The surface this binder covers on its target, a YcxB family protein from Gammaproteobacteria, runs along exposed strand edges, across a sheet face of aromatic and charged side chains, and into a hydrophobic patch beside a helix. The binder is a 94-residue minibinder that meets it with several strands and a helix. All structures and effects described here come from computation, not from experiment.

Target sequence: LSVPNENGITIGDKTIEFTEEGIHEVNSLGSCFFKWEAVEAIEENKGDVYIFVDKCAALIIPSDAFDSLSEKEEFNMLIGKYV

Starting binder sequence: RFERLSDDAVRLRLPRAISVRTLLRDVEVVDPDTVRVTLRDGPDGLREVMIPRRLRDGESADEIARDVRIAVIEALAAGEFSFDGVTFSLRDLQ

Predicted starting complex, target first:
Amino acid sequence: LSVPNENGITIGDKTIEFTEEGIHEVNSLGSCFFKWEAVEAIEENKGDVYIFVDKCAALIIPSDAFDSLSEKEEFNMLIGKYV
Amino acid sequence: RFERLSDDAVRLRLPRAISVRTLLRDVEVVDPDTVRVTLRDGPDGLREVMIPRRLRDGESADEIARDVRIAVIEALAAGEFSFDGVTFSLRDLQ
Repeated sequence: LSVPNENGITIGDKTIEFTEEGIHEVNSLGSCFFKWEAVEAIEENKGDVYIFVDKCAALIIPSDAFDSLSEKEEFNMLIGKYV
Repeated sequence: RFERLSDDAVRLRLPRAISVRTLLRDVEVVDPDTVRVTLRDGPDGLREVMIPRRLRDGESADEIARDVRIAVIEALAAGEFSFDGVTFSLRDLQ
């Protein structure tokens, strides 16, 4: 967590891998993992993707994480296999 | 930066990604015009915010909770949030 606090808000460099086993996040301070069964919903708002886990957490993937709509569609199709 | 690792895996490298954890604890429709949002405020504290939010035709409590979750997350990313004309700062939530 680049800016750790009790509210769990982190902003900064993150590497997130989406595999058949779940979602693995790595940052400069550590890593965490969510099984796909922990995902409550995946929503899109204004081009950004929101992955809701455990009612009170979300991963926000900004639209500029993708160089093209084709990449974003490919991402959405892949994670859709697991949700 | 998007990278396809295999048919079953992708990697995203995100220079300014945001993760929001444990801030939003509850959303409850307390009457037809008011939603109570409970947020984490410090290690052992909670803060309740009463938001004027009218239930729209055909709208469920789950839909309101979805809208509020998105609004809180967007506000935290921007350093403050607003919902139906009410603005709160990130400082007030921490």

If I introduce Pro15Glu and Arg16Asp into a binder loop, does predicted binding go down? No, it goes up. Both original residues only graze the target near Gly12. Glu15 stays peripheral, but Asp16 gains a backbone hydrogen bond to target Asp13, which may outweigh the repulsion between their charges. Both mutations are carried forward.

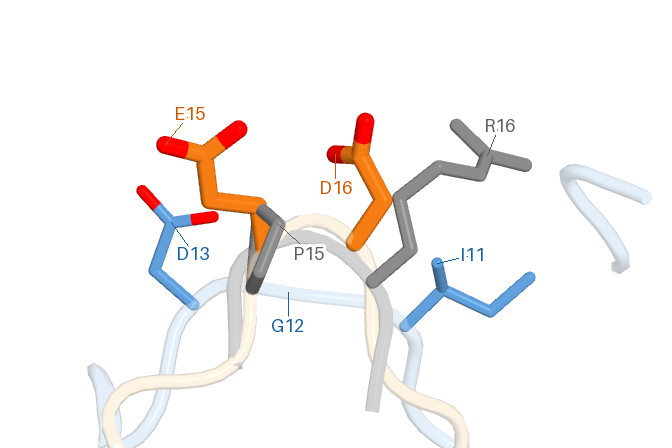
Arg16Asp and Pro15Glu near target Ile11, Gly12 and Asp13, with old side chains gray, new ones orange and target residues blue. These views use one predicted model apiece and draw its polar contacts as dashes; the text follows the consensus of the predictions, so the two can differ.

If you next tried Thr22Gly, Ile70Arg, Ala71Arg and Glu74Ile, what would you anticipate for binding? An improvement is predicted. On the binder helix, Arg70 forms salt bridges with target Glu40 and Glu43, and Arg71 with Glu43. Binder Ile74 trades a hydrogen bond for packing against target Asn45, Tyr50 and Phe52. Matching bases to acids and a hydrophobic side chain to aromatics plausibly offsets the backbone bond to target Cys56 lost at loop position 22. All four mutations stay.

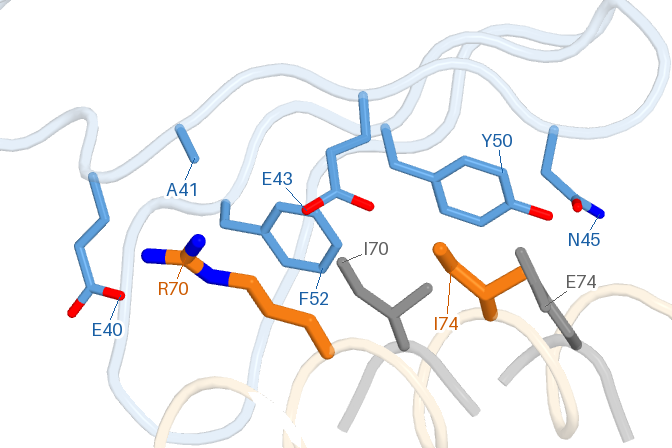
Ile70Arg and Glu74Ile by target Glu40, Glu43, Tyr50 and Phe52, with the old binder overlaid on the new pose.

Is a variant adding Leu14His and Arg69Pro likely to gain or lose affinity? It is predicted to gain a great deal. On the binder's second strand, His14 keeps leucine's backbone pairing with target Lys14 and adds a hydrogen bond to target Asp64. In the helix, Pro69 gives up arginine's bonds to target Glu40 and Lys55 but still rests against Cys56. Either mutation could be responsible, and both join the best design so far.

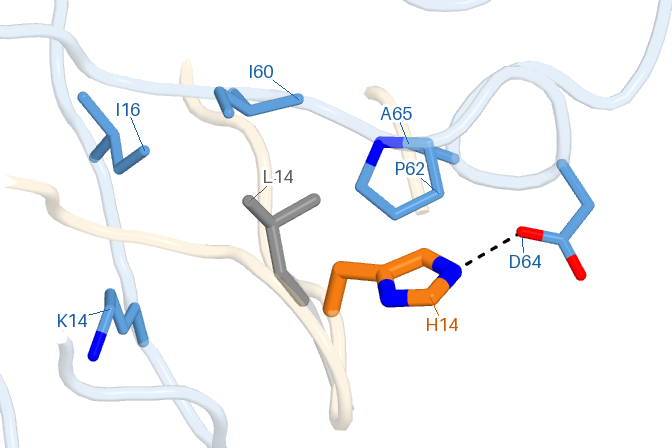
Leu14His among target Lys14, Pro62, Asp64 and Ala65.

So if I introduce Phe2Leu and Asp16His, does modelled binding go down? Yes, it drops, and the pair is set aside. Phe2, on the binder's first strand, lies against target Phe66, Glu71, Glu74 and Phe75, whereas leucine reaches only Glu71 and Phe75. Binder position 16 remains marginal, so a less well filled patch is the likelier cause.

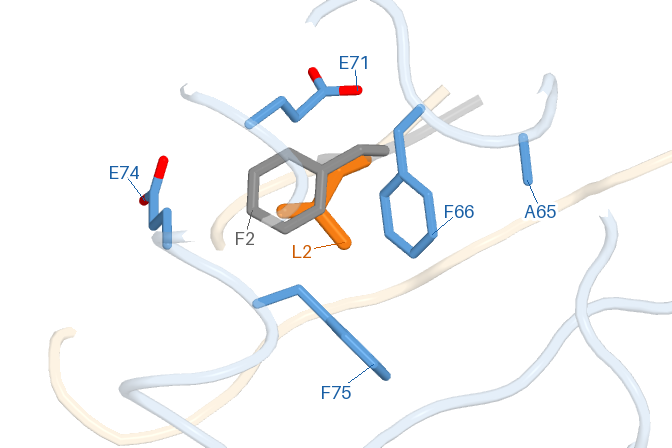
Phe2Leu beside target Phe66, Glu71, Glu74 and Phe75.

What would you expect from Val10Thr, Ala17Gly, Arg25Ser and Glu80Tyr together? A steep decline in predicted binding, so none is kept. Binder Thr10 retains valine's contacts but puts a hydroxyl among hydrophobic target Phe18, Phe75 and Leu78. Gly17 loses packing against target Lys14, Tyr80 loses the salt bridge to target Lys46, and Ser25 loses only a faint contact. The cost may be shared.

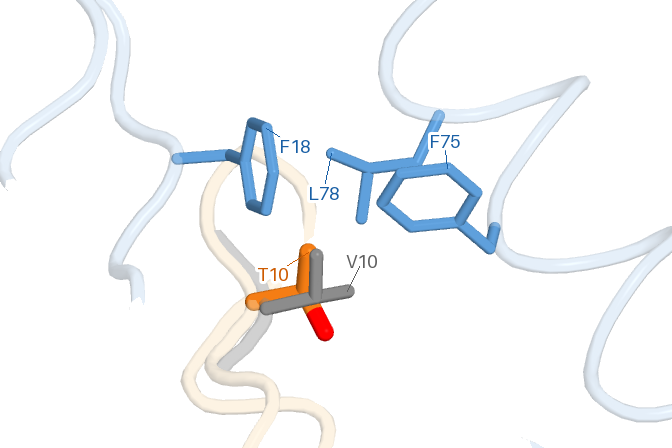
Val10Thr against target Phe18, Phe75 and Leu78.

Would Ala17Trp with Arg71Asn gain or lose affinity? It is predicted to lose heavily and is dropped. Trp17 reaches more of the target than alanine does, yet its neighbour on the binder's third strand, Ile18, loses its hold on target Ile11 and Ile60, suggesting that the bulky ring displaces the strand. Asn71 also forfeits the salt bridge to target Glu43.

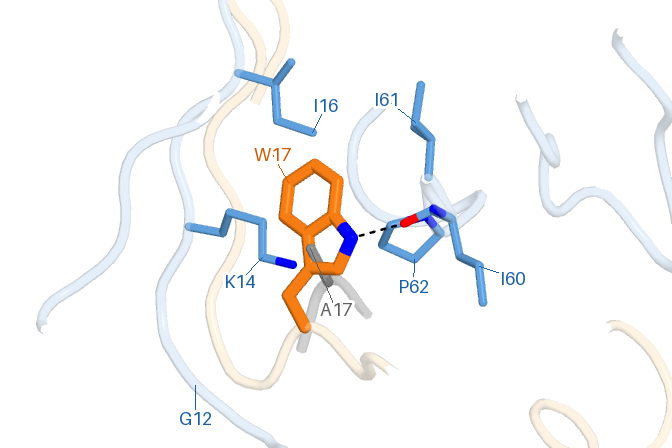
Ala17Trp among target Lys14, Ile16, Ile60 and Pro62.

If I make Ser6Asp and Arg21Gly, does computed binding fall? No, it holds steady, and the best design so far stands. Binder position 6 only brushes target Leu78 either way. Gly21 sheds arginine's contacts with target Asn5 and Phe34 but keeps the backbone pairing with Gly8, which may be what matters here.

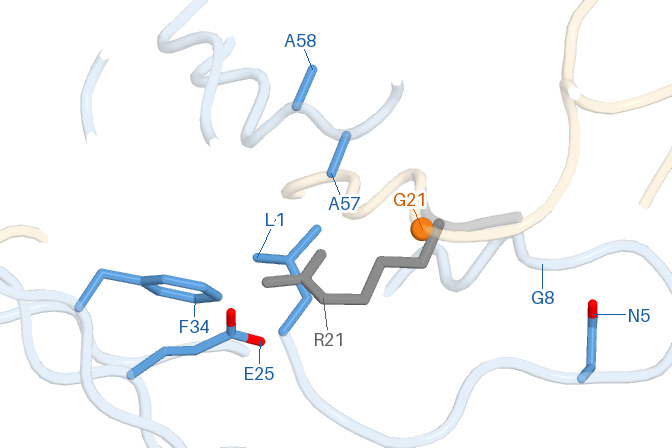
Arg21Gly near target Asn5, Gly8 and Phe34.

What outcome would you anticipate from Ala17Arg, Arg25Leu, Arg70Lys and Leu90Ile? A large decline in modelled binding, so this step is discarded. Arg17 loses alanine's backbone pairing with target Gly12, perhaps because it is long and positive beside target Lys14. Lys70 lacks arginine's salt bridge to target Glu40, Ile90 leaves target Ile9, and Leu25 makes no lasting contact. No single mutation can be blamed.

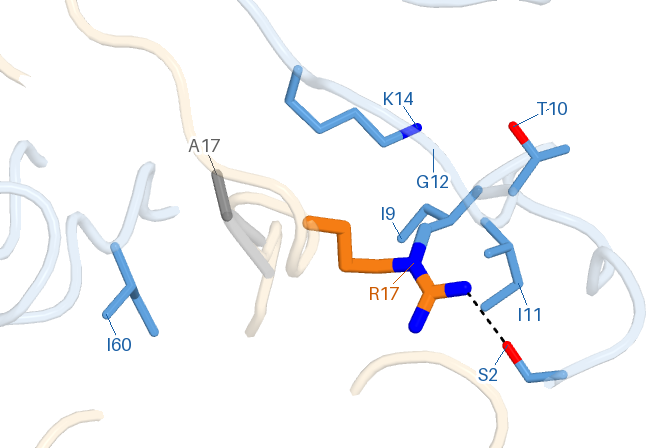
Ala17Arg near target Ile11, Gly12, Lys14 and Ile60.

Are Asp8Tyr and Glu80Asp likely to raise or lower affinity? Likely neither; predicted affinity holds, and these loop mutations are not adopted. Tyr8 loses a salt bridge to target Lys81 but also removes a negative charge beside target Glu20, effects that may cancel. Asp80 preserves the salt bridge to target Lys46.

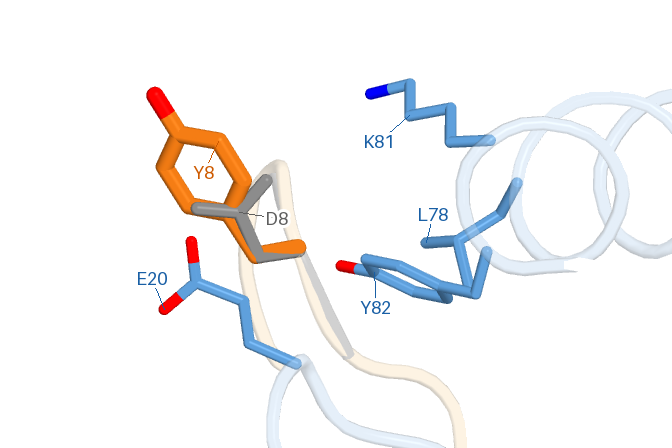
Asp8Tyr beside target Glu20, Lys81 and Tyr82.

If I introduce Arg4Tyr and Ile18Val, does predicted binding weaken? Yes, it drops, so neither stays. Tyr4 still lies against target Glu74 and Leu78 but cannot form arginine's salt bridge to Glu74, and binder Arg1 and Phe2 lose their backbone bonds to target Ala65. Val18 keeps isoleucine's partners, which points tentatively to the first strand.

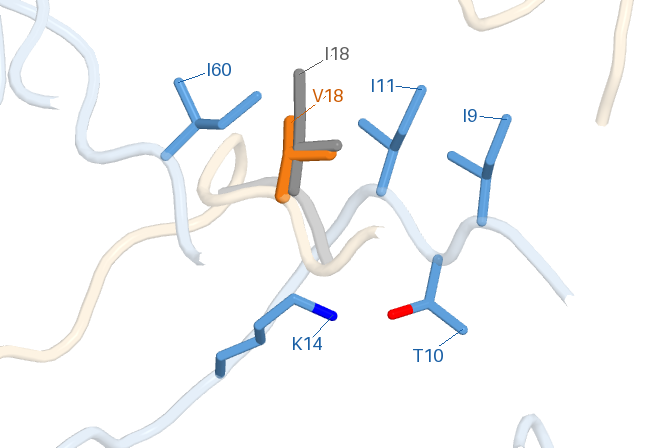
Ile18Val by target Ile11 and Ile60.

What would you expect if you tried Asp7Gln and Arg25Met? Essentially no change in computed binding, and the pair is left out. Binder position 7, in a loop, holds target Lys81 through a backbone hydrogen bond that glutamine also makes. Met25 gives up only a glancing touch on target Asn7.

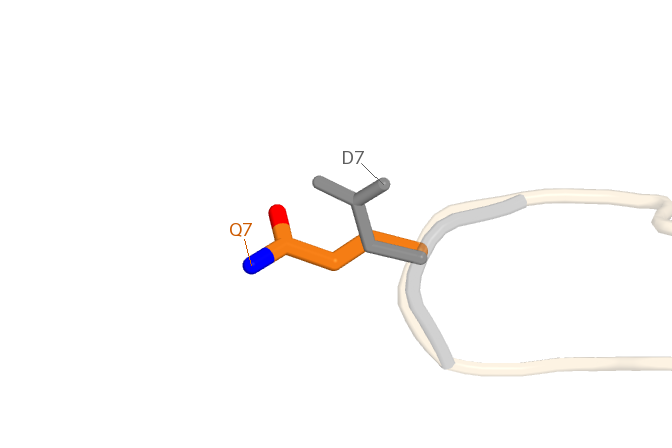
Asp7Gln, with no target residue close enough to draw.

Is the Glu15Gln and Leu24Met variant likely to gain or lose affinity? Neither, by prediction, so the best design so far is unchanged. Both conservative loop mutations keep their contacts: Gln15 pairs with the backbone of target Asp13, and Met24 leans on target Cys56.

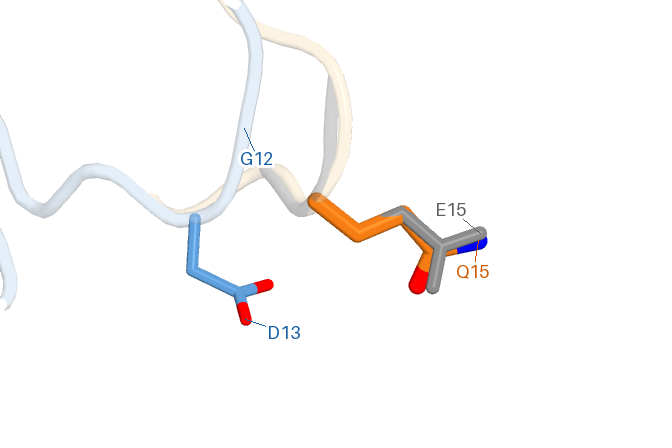
Glu15Gln next to target Gly12 and Asp13.

If I combine His14Leu, Ser19Asp, Val20Pro and Arg70Ser, does modelled binding go down? Yes, sharply, and all are rejected. Leu14 cannot hydrogen-bond to target Asp64, and Ser70 loses the salt bridge to target Glu40. Pro20, having no amide hydrogen, loses valine's backbone pairing with target Ala58. Asp19 gains a salt bridge to target Lys14 but sits near the like charge of target Glu25. Several of these changes probably add up.

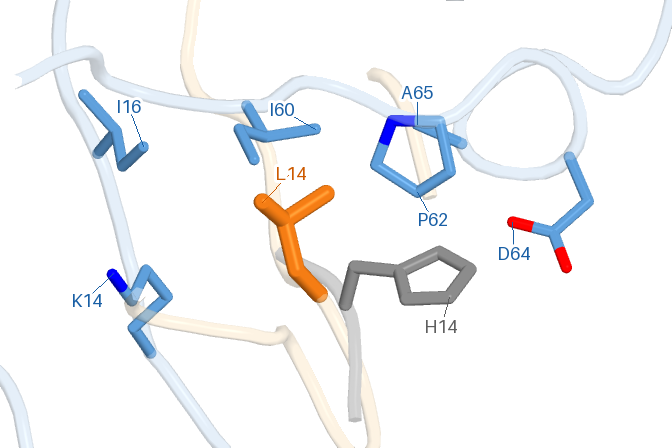
His14Leu among target Lys14, Pro62, Asp64 and Ala65.

What would you anticipate from Asp16Ser with Ser19Asp? A decline in predicted binding, so neither is retained. Ser16 stays at the fringe. Asp19 again lies between target Lys14 and Glu25, and this time loses serine's backbone pairing with target Thr10, while binder Ile18 lets go of target Ile11 and Ile60. The new salt bridge seems poor payment for a disturbed strand.

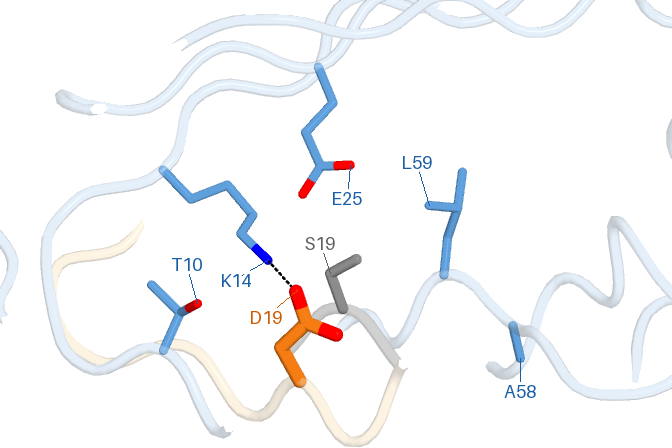
Ser19Asp near target Thr10, Lys14 and Glu25.

Would Asp62Glu with Leu90Gln gain or lose affinity? It is predicted to lose a great deal and is set aside. Binder position 62, in the helix, has no stable target contact in either form. Polar Gln90 loses leucine's contact with target Ile9, and nearby binder Arg91 and Gln94 lose contacts too, so Leu90 may anchor the binder's tail.

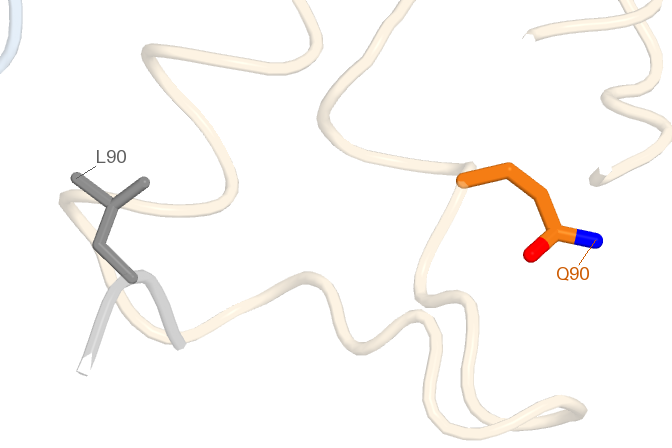
Leu90Gln with the old binder overlaid on the new pose and no target residue near enough to show.

If I introduce Arg11Pro and Ile73Val, does computed binding fall? Yes, by a wide margin, and both are dropped. Pro11 loses arginine's contact with target Thr15 and its salt bridge to Glu17, and proline generally fits poorly within a paired strand. On the binder helix, the shorter Val73 still meets target Phe52 but no longer reaches Ala58.

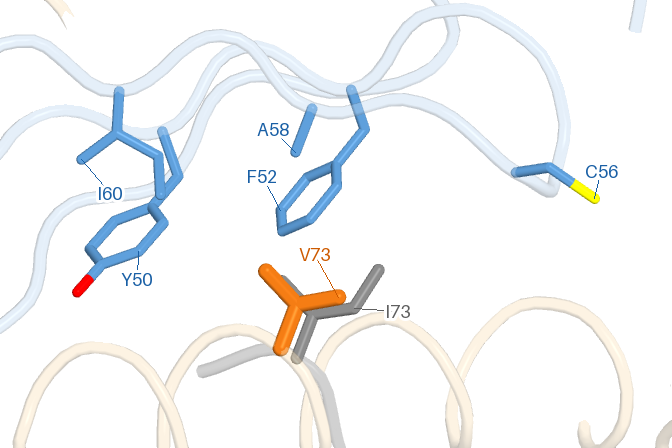
Ile73Val by target Tyr50, Phe52 and Ala58.

What would you expect of Phe2Glu, Arg4Met, Ala17Tyr and Arg40Lys? A decline in modelled binding, so none goes forward. Glu2 and Met4 lose the binder's first-strand contacts with the target helix, including Glu74, Phe75 and Leu78. Tyr17 adds contacts with target Ile16 and Ile61, and Lys40 a hydrogen bond to target Asn7, apparently too little to compensate.

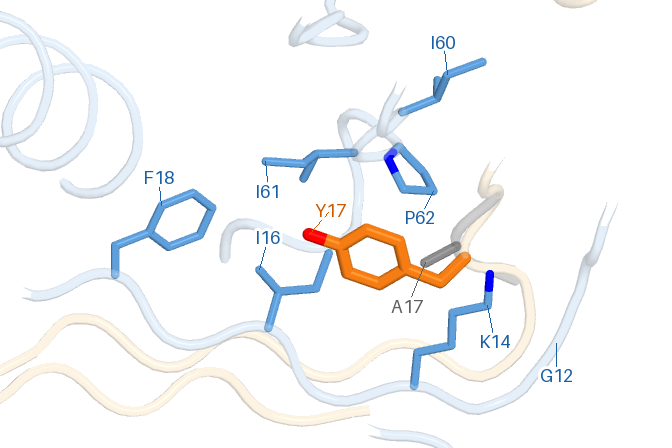
Ala17Tyr among target Gly12, Lys14, Ile16 and Ile61.

Is a variant with Phe2Met, Leu12Met, Ala17Gly and Ala65Trp likely to gain or lose affinity? It is predicted to lose, and is not kept. Met2 misses target Phe66, Met12 exchanges target Ile61 for the target's Ala65, and Gly17 leaves target Lys14. As in the earlier step containing Gly17, binder His14 loses its bond to target Asp64. Closer contact between binder Trp65 and target Lys55 does not appear to cover these losses.

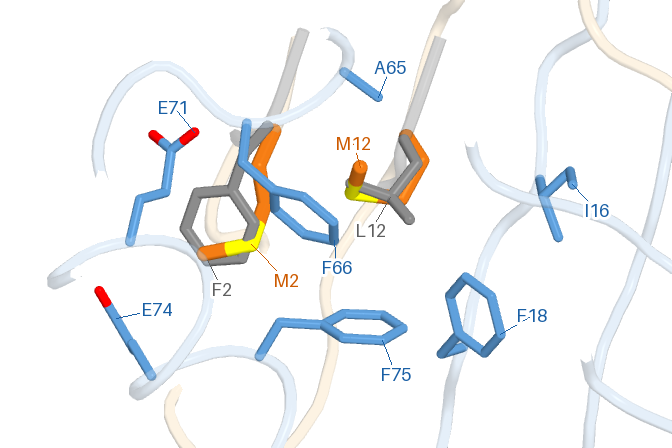
Leu12Met and Phe2Met against target Phe18, Phe66 and Phe75.

If I introduce Val10Leu and Arg13Gln, does predicted binding go down? No, it holds steady, and the pair is not adopted. Leu10 keeps valine's contacts with target Phe18, Phe75 and Leu78, suggesting room for a larger hydrophobic side chain. Gln13 gains a hydrogen bond to target Asp13, perhaps balanced by contacts lost along the binder's first strand.

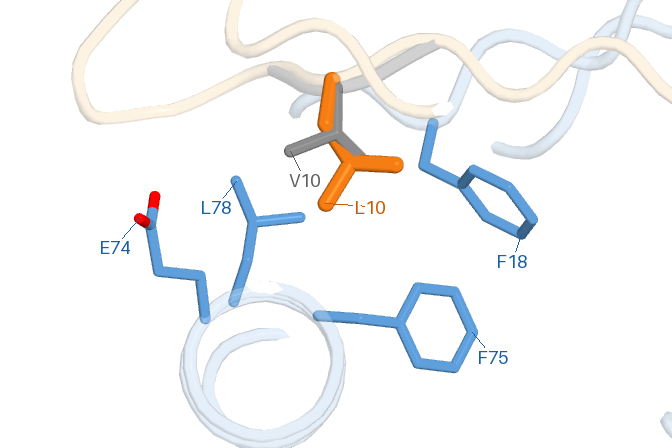
Val10Leu beside target Phe18, Phe75 and Leu78.

The best design overall comes from the third step and carries Leu14His, Pro15Glu, Arg16Asp, Thr22Gly, Arg69Pro, Ile70Arg, Ala71Arg and Glu74Ile. It is predicted to bind far better than the starting design, and its interface is modelled with confidence.

Final binder sequence: RFERLSDDAVRLRHEDAISVRGLLRDVEVVDPDTVRVTLRDGPDGLREVMIPRRLRDGESADEIARDVPRRVIIALAAGEFSFDGVTFSLRDLQ

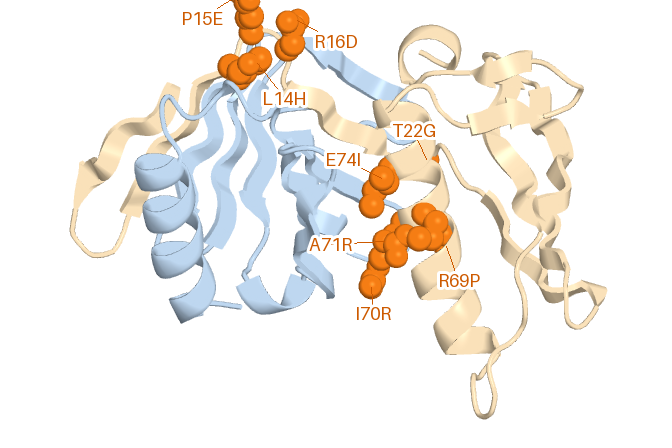
The whole final complex, with the target pale blue, the binder pale orange and side chains that differ from the start as orange spheres.

The predictions favor a binder that pairs its backbone with the target's strand edges. Binder positions 10, 12 and 14 bond to target Phe18, Ile16 and Lys14, while positions 17 to 21 run between target Gly8 to Gly12 on one side and Ala58 to Ile60 on the other. Along these strands the preferred side chains are valine or leucine at 10, arginine at 11 facing target Glu17, leucine at 12, histidine at 14 facing target Asp64, and alanine at 17.

Around that core, the predictions favor binder Phe2 against target Phe66 and Phe75, Arg4 opposite target Glu74, an acid at 80 near target Lys46, and Leu90 on target Ile9. The binder helix does best with arginines at 70 and 71 for target Glu40 and Glu43, and isoleucines at 73 and 74 over the surface around target Phe52. Binder positions 6, 7, 8, 13, 15, 21, 24 and 25 each tolerate a substitution.

The predictions disfavor proline at binder positions 11 or 20, glycine or a large residue at 17, aspartate at 19, polar side chains at 10 or 90, and replacing Phe2. Because every step changes several residues at once, each of these preferences is an inference from mutations made together.